Side-chain replacements in a nanobody against a MoaD/ThiS family protein

The nanobody covered two helical stretches of its target, a MoaD/ThiS family protein from Candidatus Verstraetearchaeota, where charged side chains surrounded a small hydrophobic patch. All structures and binding effects described here were computed, and would need confirming by experiment.

Target sequence: MPKVIVKFFQDFRELIGTSVAEIEIENPLEFSNFLKLLSERYQKLKPILEDFENKGSAIILINGRTPFSNSLIKGGEEIAILPMVEGG

Starting nanobody, numbered sequentially along the chain: QVQLVESGGGLVQAGGSLRLSCTASGYTDSIGNMAWYRQAPGKERELVAAIIRSGRAFYADSVKGRFTISRDNTKNTVSLQMDSLKPEDTAVYYCNAEPLGDEPGPGPEFWGQGTQVTVSS

Folding the sequences together gives this model.
Amino acid sequence: MPKVIVKFFQDFRELIGTSVAEIEIENPLEFSNFLKLLSERYQKLKPILEDFENKGSAIILINGRTPFSNSLIKGGEEIAILPMVEGG
Amino acid sequence: QVQLVESGGGLVQAGGSLRLSCTASGYTDSIGNMAWYRQAPGKERELVAAIIRSGRAFYADSVKGRFTISRDNTKNTVSLQMDSLKPEDTAVYYCNAEPLGDEPGPGPEFWGQGTQVTVSS
């Protein structure tokens, strides 16, 4: 199955307990639905990813670029999840 | 090589409070985050709260504002103060710990045996 590579940085590495995860997908899906899938796989991401656009607690990049909610995830992407600066 | 032991569960009436505690022993220098999960009968286990070594805490929306997670890094203890308890909070609560996450790939995670919390109406 196609895979998506997710890299966690700084506080999120510690929160998830790894720096890298591989997520298998059966079919292409929208970025917003990928975040739901990711939160189901890693429940410790739910506080960050639920209502992501309104919370502002993380920066997420797809292949180094800012996504739209309907950006299509097909497999082979590298997703970075970084904390906002000014962390405590 | 890390053991987790929970305490503090019990029976409480709706609106009441309980404080759960979990103490880690063994090779505790490798512990990064600590967390509480819960599982009600017939449901999947769900995250309640997590806390990293800096003290930054993360909460499920269903408990935000009612529960407070804290940790004492010198005693290797994580606690969950549960206020304004509801019957929906009835579950077995599990302590969880994971490594620092500085290496790629999954590391070991550790689980306690669980402690029952029952909230009567």
């Amino acid at each position: 199955m196609p895979k998506v590579i997710v890299k966690f940085f700084q506080d999120f590495r510690e929160l998830i307990g790894t720096s890298v995860a591989e997520i298998e997908i059966e079919n292409p899906l929208e970025f917003s639905n990928f975040l739901k899938l990711l939160s189901e796989r890693y429940q410790k991401l739910k506080p960050i990813l639920e209502d992501f656009e309104n919370k502002g607690s993380a920066i997420i990049l797809i292949n180094g670029r800012t996504p739209f909610s309907n950006s299509l995830i097909k497999g082979g992407e590298e997703i970075a999840i970084l904390p906002m600066v000014e962390g405590g | 090589q890390v053991q987790l032991v929970e305490s503090g569960g019990g029976l409480v009436q709706a609106g009441g409070s309980l404080r759960l505690s979990c103490t880690a022993s063994g090779y505790t220098d490798s512990i990064g985050n600590m967390a509480w999960y819960r599982q009600a009968p017939g449901k999947e286990r769900e995250l309640v709260a997590a806390i990293i070594r800096s003290g930054r805490a993360f909460y499920a929306d269903s408990v935000k504002g009612r529960f407070t997670i804290s940790r004492d890094n010198t005693k290797n203890t994580v606690s969950l103060q549960m206020d304004s308890l509801k019957p929906e909070d009835t579950a077995v609560y599990y302590c969880n710990a994971e490594p620092l996450g500085d290496e790629p790939g999954p590391g070991p995670e550790f689980w306690g045996q669980g402690t029952q919390v029952t909230v009567s109406s």

The target's Leu15, Pro47 and Ile48 formed the patch, with Asp11, Glu14 and Lys44 nearby. From its second binding loop, CDR2, the nanobody laid Ile52 and Phe58 on this surface, while its Asn33, Asn96 and Glu98 made polar contacts with target Lys44. Each variant was built on the best design so far, called the parent, and compared with it.

Applied to the starting design, isoleucine in place of Arg53 and tyrosine in place of Glu98 were predicted to disfavor binding. Position 53 kept its backbone hydrogen bond to target Glu14 but stopped packing against it. Tyr98 rested on target Gly17, but lacked the charge for glutamate's salt bridge to Lys44. Either loss could have mattered.

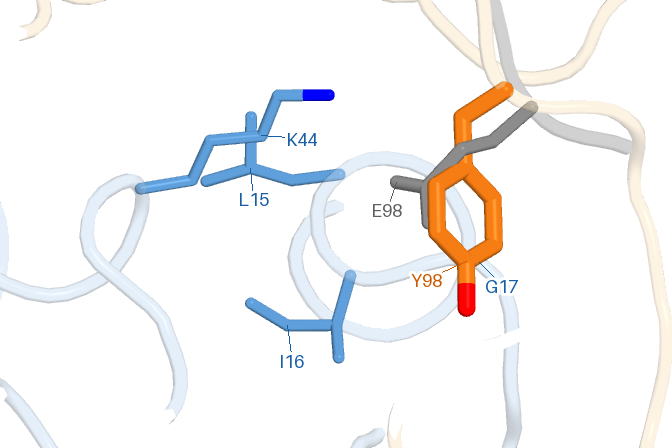
Tyrosine in place of Glu98 near target Gly17 and Lys44, with the old side chain gray, the new one orange and target residues blue. Only one of the repeated predictions is pictured each time, with dashes for its possible hydrogen bonds; only those that persist from model to model count as bonds in the text.

I'd call serine in place of Gly107 a predicted winner for binding. Glycine had only grazed target Gly17, whereas serine, which adds a small hydroxyl-bearing side chain, settled against it and hydrogen-bonded to its backbone. This CDR3 variant became the parent.

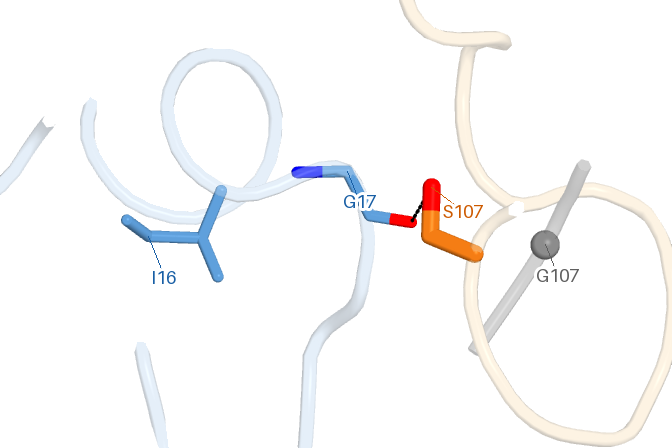
Serine in place of Gly107, beside target Ile16 and Gly17.

With alanine in place of Gly32, computed affinity moved upward. The added methyl group turned a glancing CDR1 contact with target Glu14 into packing. CDR3 may also have contributed: its Leu100 met target Arg13 and Gly17, and its Gly101 formed a backbone hydrogen bond with Gly17, although Ser107 lost its own. Ala32 was carried forward.

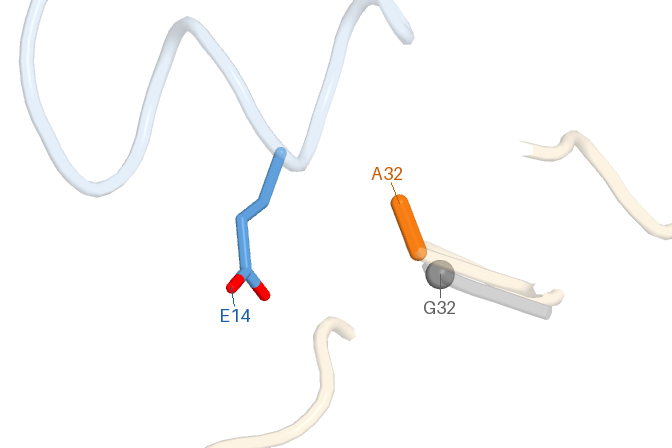
Alanine in place of Gly32, beside target Glu14.

Applied to this parent, proline in place of Glu98 strongly disfavored modelled binding. Glutamate had touched target Gly17 and paired with Lys44, while proline made no lasting contact. The salt bridge from binder Asp61 to target Lys55 also disappeared. Lost charge pairing was a likely cause, perhaps compounded by proline's restricted backbone.

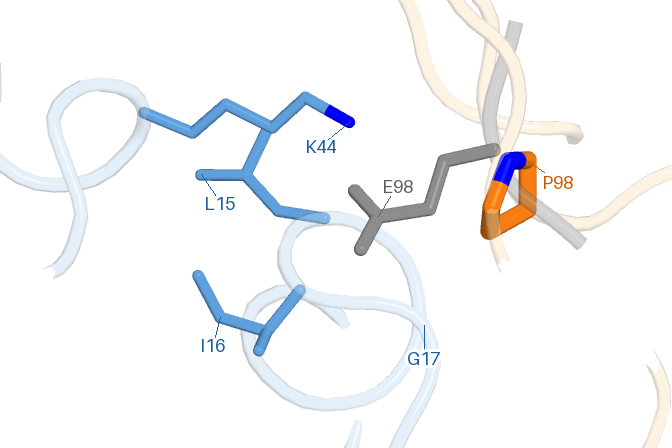
Proline in place of Glu98, near target Gly17 and Lys44.

I'd call threonine in place of Asn33, with asparagine in place of Gly105, a predicted loser. Thr33 preserved hydrogen bonds to the target backbone at Glu14 and Leu15 but lost the one to Lys44, which also lost a salt bridge with binder Glu109. Position 105 had no stable partner before or after. Poorer bonding around the lysine was plausibly responsible, though neither replacement was tested alone.

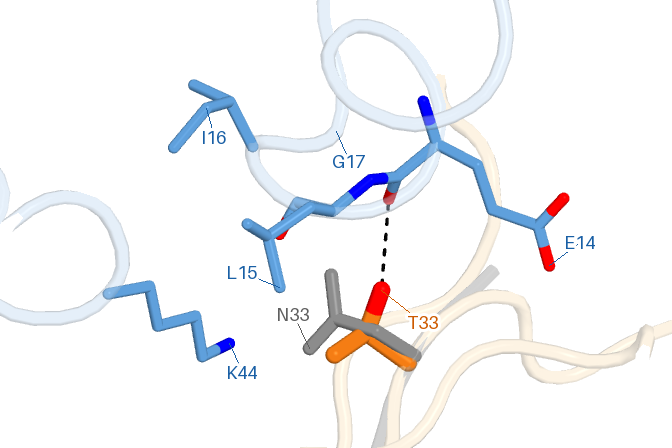
Threonine in place of Asn33, near target Glu14, Leu15 and Lys44.

With tyrosine in place of Pro106, predicted affinity hardly moved. Proline had made no consistent contact, and the larger ring only brushed target Gly17 and Thr18, apparently burying too little surface to help. The parent kept proline.

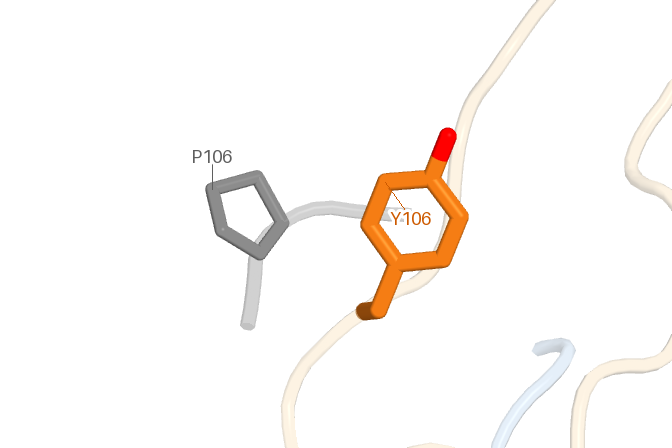
Tyrosine in place of Pro106, with no target residue close enough to be drawn.

Applied together, arginine in place of Ile52 and lysine in place of Arg56 strongly disfavored predicted binding. Ile52 had fitted against target Asp11, Glu14 and Leu15, and Arg56 had paired with Asp11. The variant could not be placed reliably on the target, so its contacts were unknown. Putting a charge in a packed position may have been costly.

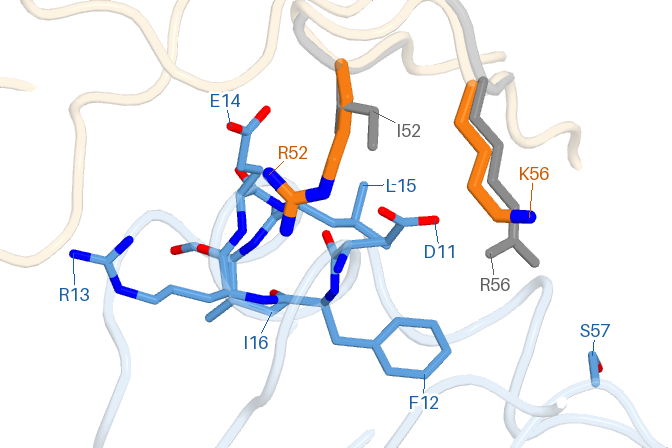
Arginine in place of Ile52 and lysine in place of Arg56, overlaid on the parent's pose near target Asp11, Glu14 and Leu15.

I'd call tyrosine in place of Phe58, with threonine in place of Asp102, neutral for modelled binding. Tyrosine kept an aromatic ring on target Leu15, Pro47 and Ile48. Thr102 gave up a salt bridge to target Arg13, while binder Arg53 gained one to Glu14, possibly compensating. Neither replacement was kept.

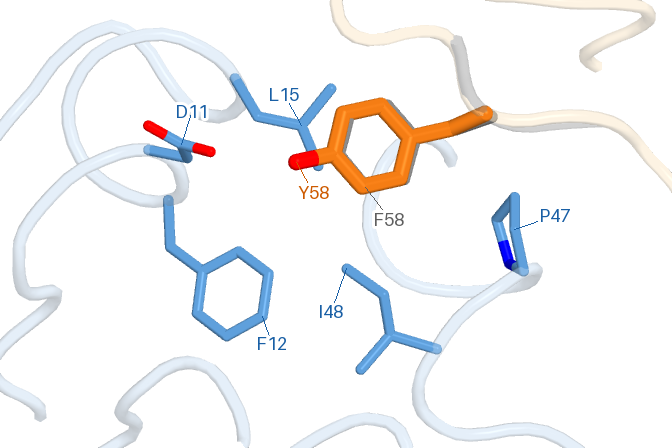
Tyrosine in place of Phe58, near target Leu15, Pro47 and Ile48.

With threonine in place of Gly101 and asparagine in place of Gly105, expected affinity rose. Thr101 retained the backbone hydrogen bond to target Gly17. Asn105 now hydrogen-bonded to the backbones of target Val20 and Glu22, and binder Pro106 lay against target Thr18 and Tyr42. Asn105 had found no partner in its earlier pairing, so replacing both flexible glycines may have favored a different loop shape. Both replacements entered the parent.

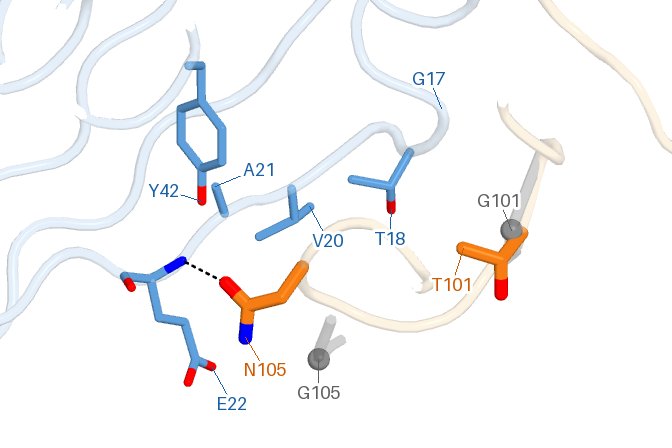
Threonine in place of Gly101 and asparagine in place of Gly105, near target Gly17, Val20 and Glu22.

Applied to the new parent, histidine in place of Arg53 was computed to be binding-neutral. Arginine's packing and salt bridge with target Glu14 vanished, but the backbone hydrogen bond survived, suggesting that the side chain contributed little. Exposed salt bridges often do, because water competes for both charges. Arg53 stayed.

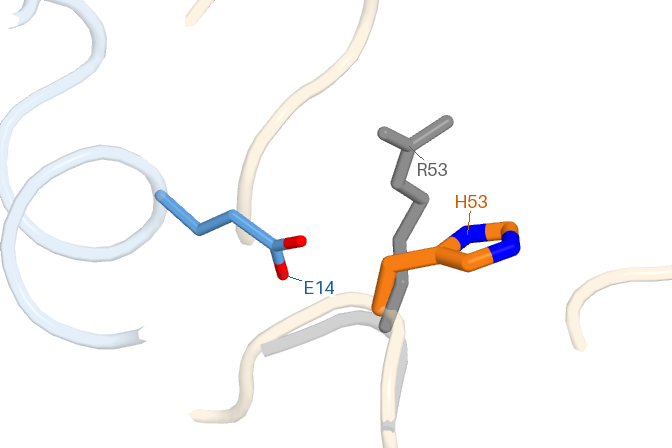
Histidine in place of Arg53, beside target Glu14.

I'd call valine in place of Phe58 a loser for predicted binding. Valine still reached target Leu15, Pro47 and Ile48, but probably covered them less fully than a broad ring had. Elsewhere, binder Pro106 lost contact with target Tyr42.

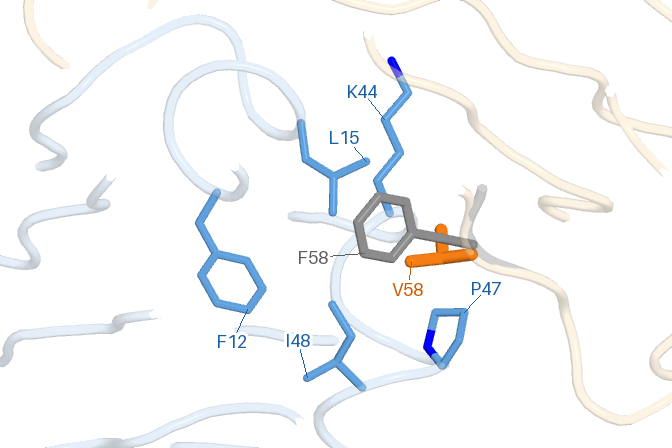
Valine in place of Phe58, near target Leu15, Pro47 and Ile48.

With aspartate in place of Ser54, modelled affinity fell sharply. Serine had no regular target contact, but aspartate brought a negative charge close to target Asp11. Repulsion may have disturbed the wider interface, where binder Asn105 lost its bond to target Val20 and binder Pro106 left Thr18.

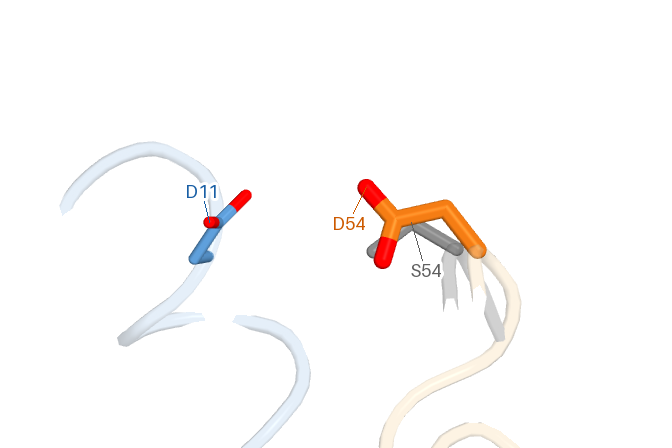
Aspartate in place of Ser54, beside target Asp11.

Applied to the parent, leucine in place of Ala32 and isoleucine in place of Phe58 heavily disfavored computed binding. Leu32 still met target Glu14, and Ile58 touched the hydrophobic patch plus Lys44. However, binder Asn33, Glu98 and Leu100 each lost a packing contact. Extra bulk at 32, the missing ring at 58, or both may have altered the fit.

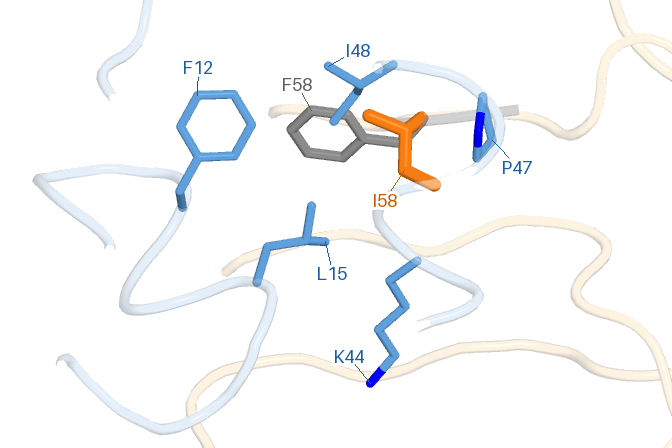
Isoleucine in place of Phe58, near target Leu15, Lys44, Pro47 and Ile48.

I'd call asparagine in place of Phe58, with aspartate in place of Leu100, a predicted loser by a wide margin. Asn58 hydrogen-bonded to the backbone of target Lys44 but abandoned Leu15 and Ile48. Asp100 exchanged packing on target Arg13 and Gly17 for a salt bridge with Arg13. The new polar bonds apparently could not repay the lost nonpolar contact.

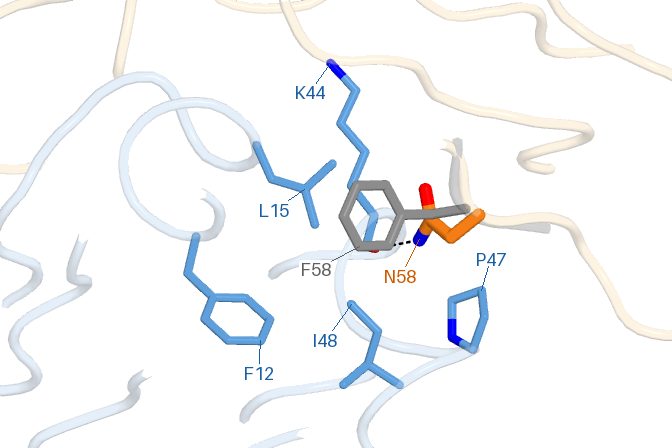
Asparagine in place of Phe58, near target Leu15, Lys44, Pro47 and Ile48.

With lysine in place of Ile52, predicted affinity dropped steeply, and no dependable bound arrangement emerged. Although target Asp11 and Glu14 were acidic, isoleucine had packed against them and Leu15, perhaps leaving too little room for a long side chain whose charge needs water.

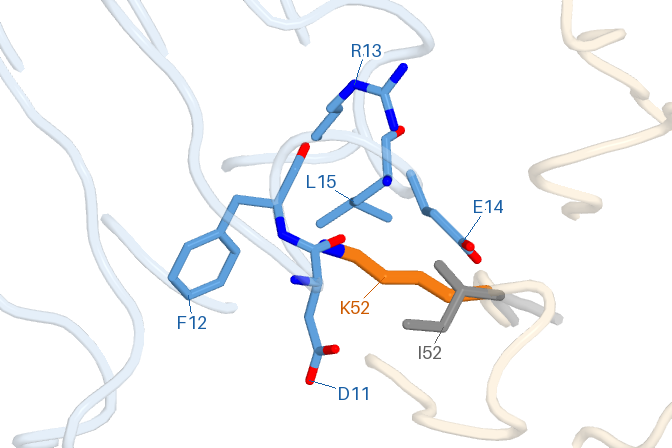
Lysine in place of Ile52, overlaid on the parent's pose near target Asp11, Glu14 and Leu15.

Applied to the same parent, phenylalanine in place of Ile52 greatly disfavored modelled binding. Again the complex was too uncertain for contacts to be read. Since phenylalanine is also hydrophobic, the results at this position suggested that isoleucine's compact, branched shape mattered.

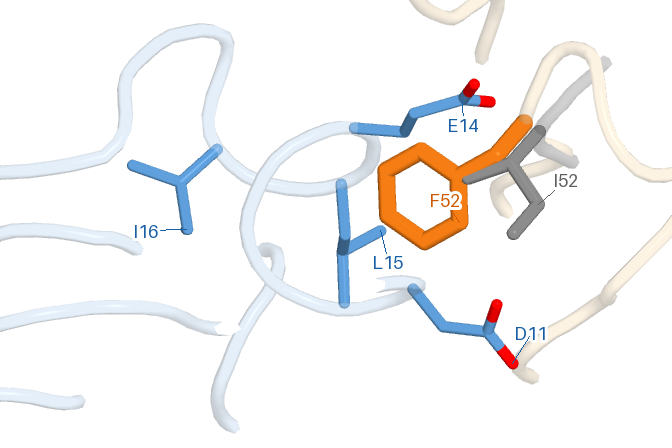
Phenylalanine in place of Ile52, overlaid on the parent's pose near target Asp11, Glu14 and Leu15.

I'd call methionine in place of Ala50 a heavy loser for computed binding. Alanine had just skimmed target Leu15 and Lys44, while methionine pressed against both and Pro47. Yet binder Tyr37 lost its packing on target Gln43, and binder Asp61 its salt bridge to Lys55. The longer side chain may have wedged the surfaces apart.

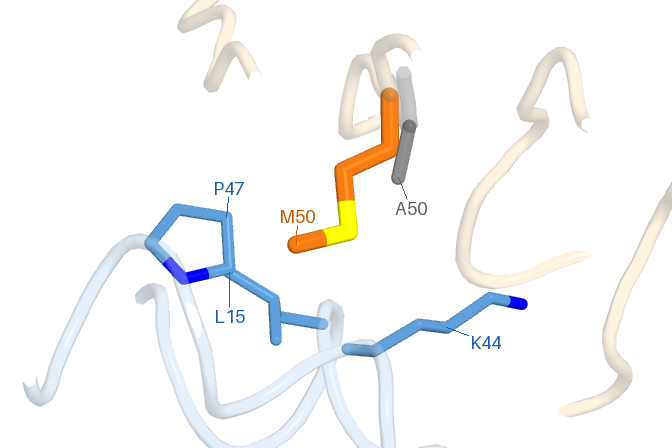
Methionine in place of Ala50, near target Leu15, Lys44 and Pro47.

With phenylalanine in place of Tyr59 and tyrosine in place of Leu100, expected affinity stayed about level. Either ring at 59 only grazed target Pro47. Tyr100 kept leucine's contacts with target Arg13 and Gly17 and added Thr18, without evident benefit to the pair. The parent was retained.

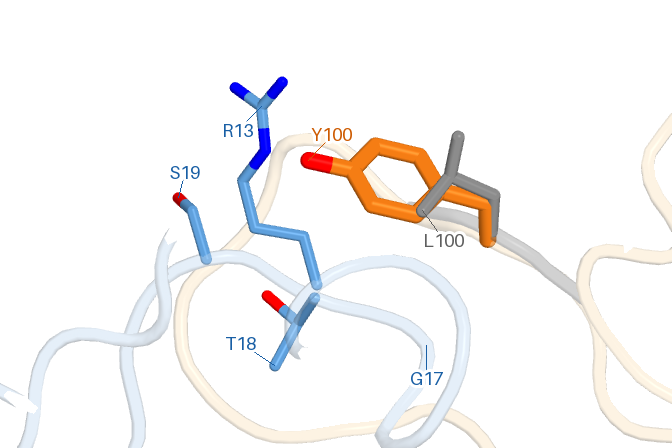
Tyrosine in place of Leu100, near target Arg13, Gly17 and Thr18.

The best design carried Ala32, Thr101, Asn105 and Ser107, each in place of a glycine. It was predicted to bind far better than the starting nanobody, with a confidently modelled interface.

Final sequence: QVQLVESGGGLVQAGGSLRLSCTASGYTDSIANMAWYRQAPGKERELVAAIIRSGRAFYADSVKGRFTISRDNTKNTVSLQMDSLKPEDTAVYYCNAEPLTDEPNPSPEFWGQGTQVTVSS

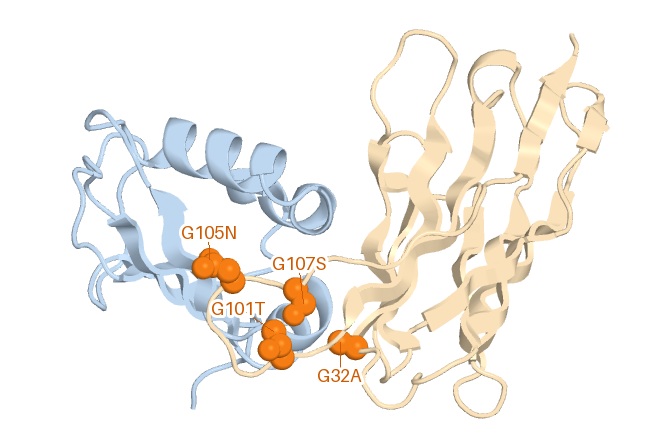
The final complex, with the target pale blue, the nanobody pale orange and side chains that differ from the start as orange spheres.

Against this target, the predictions favored a binder with isoleucine at 52 and an aromatic ring at 58, together covering target Leu15, Pro47 and Ile48. They favored keeping polar partners for target Lys44, supplied by Asn33, Asn96 and negatively charged Glu98, alongside the framework contacts of Tyr37, Arg45 and Leu47. Gains came from modest side chains: alanine at 32 against target Glu14, serine at 107, and threonine at 101 together with asparagine at 105, where CDR3 followed the target backbone from Gly17 to Glu22.

The predictions argued against long or bulky residues at binder positions 50 and 52, a negative charge at 54, and removing the ring at 58 or the glutamate at 98. The preferred binder preserved its close central fit and extended its loop contacts with small side chains.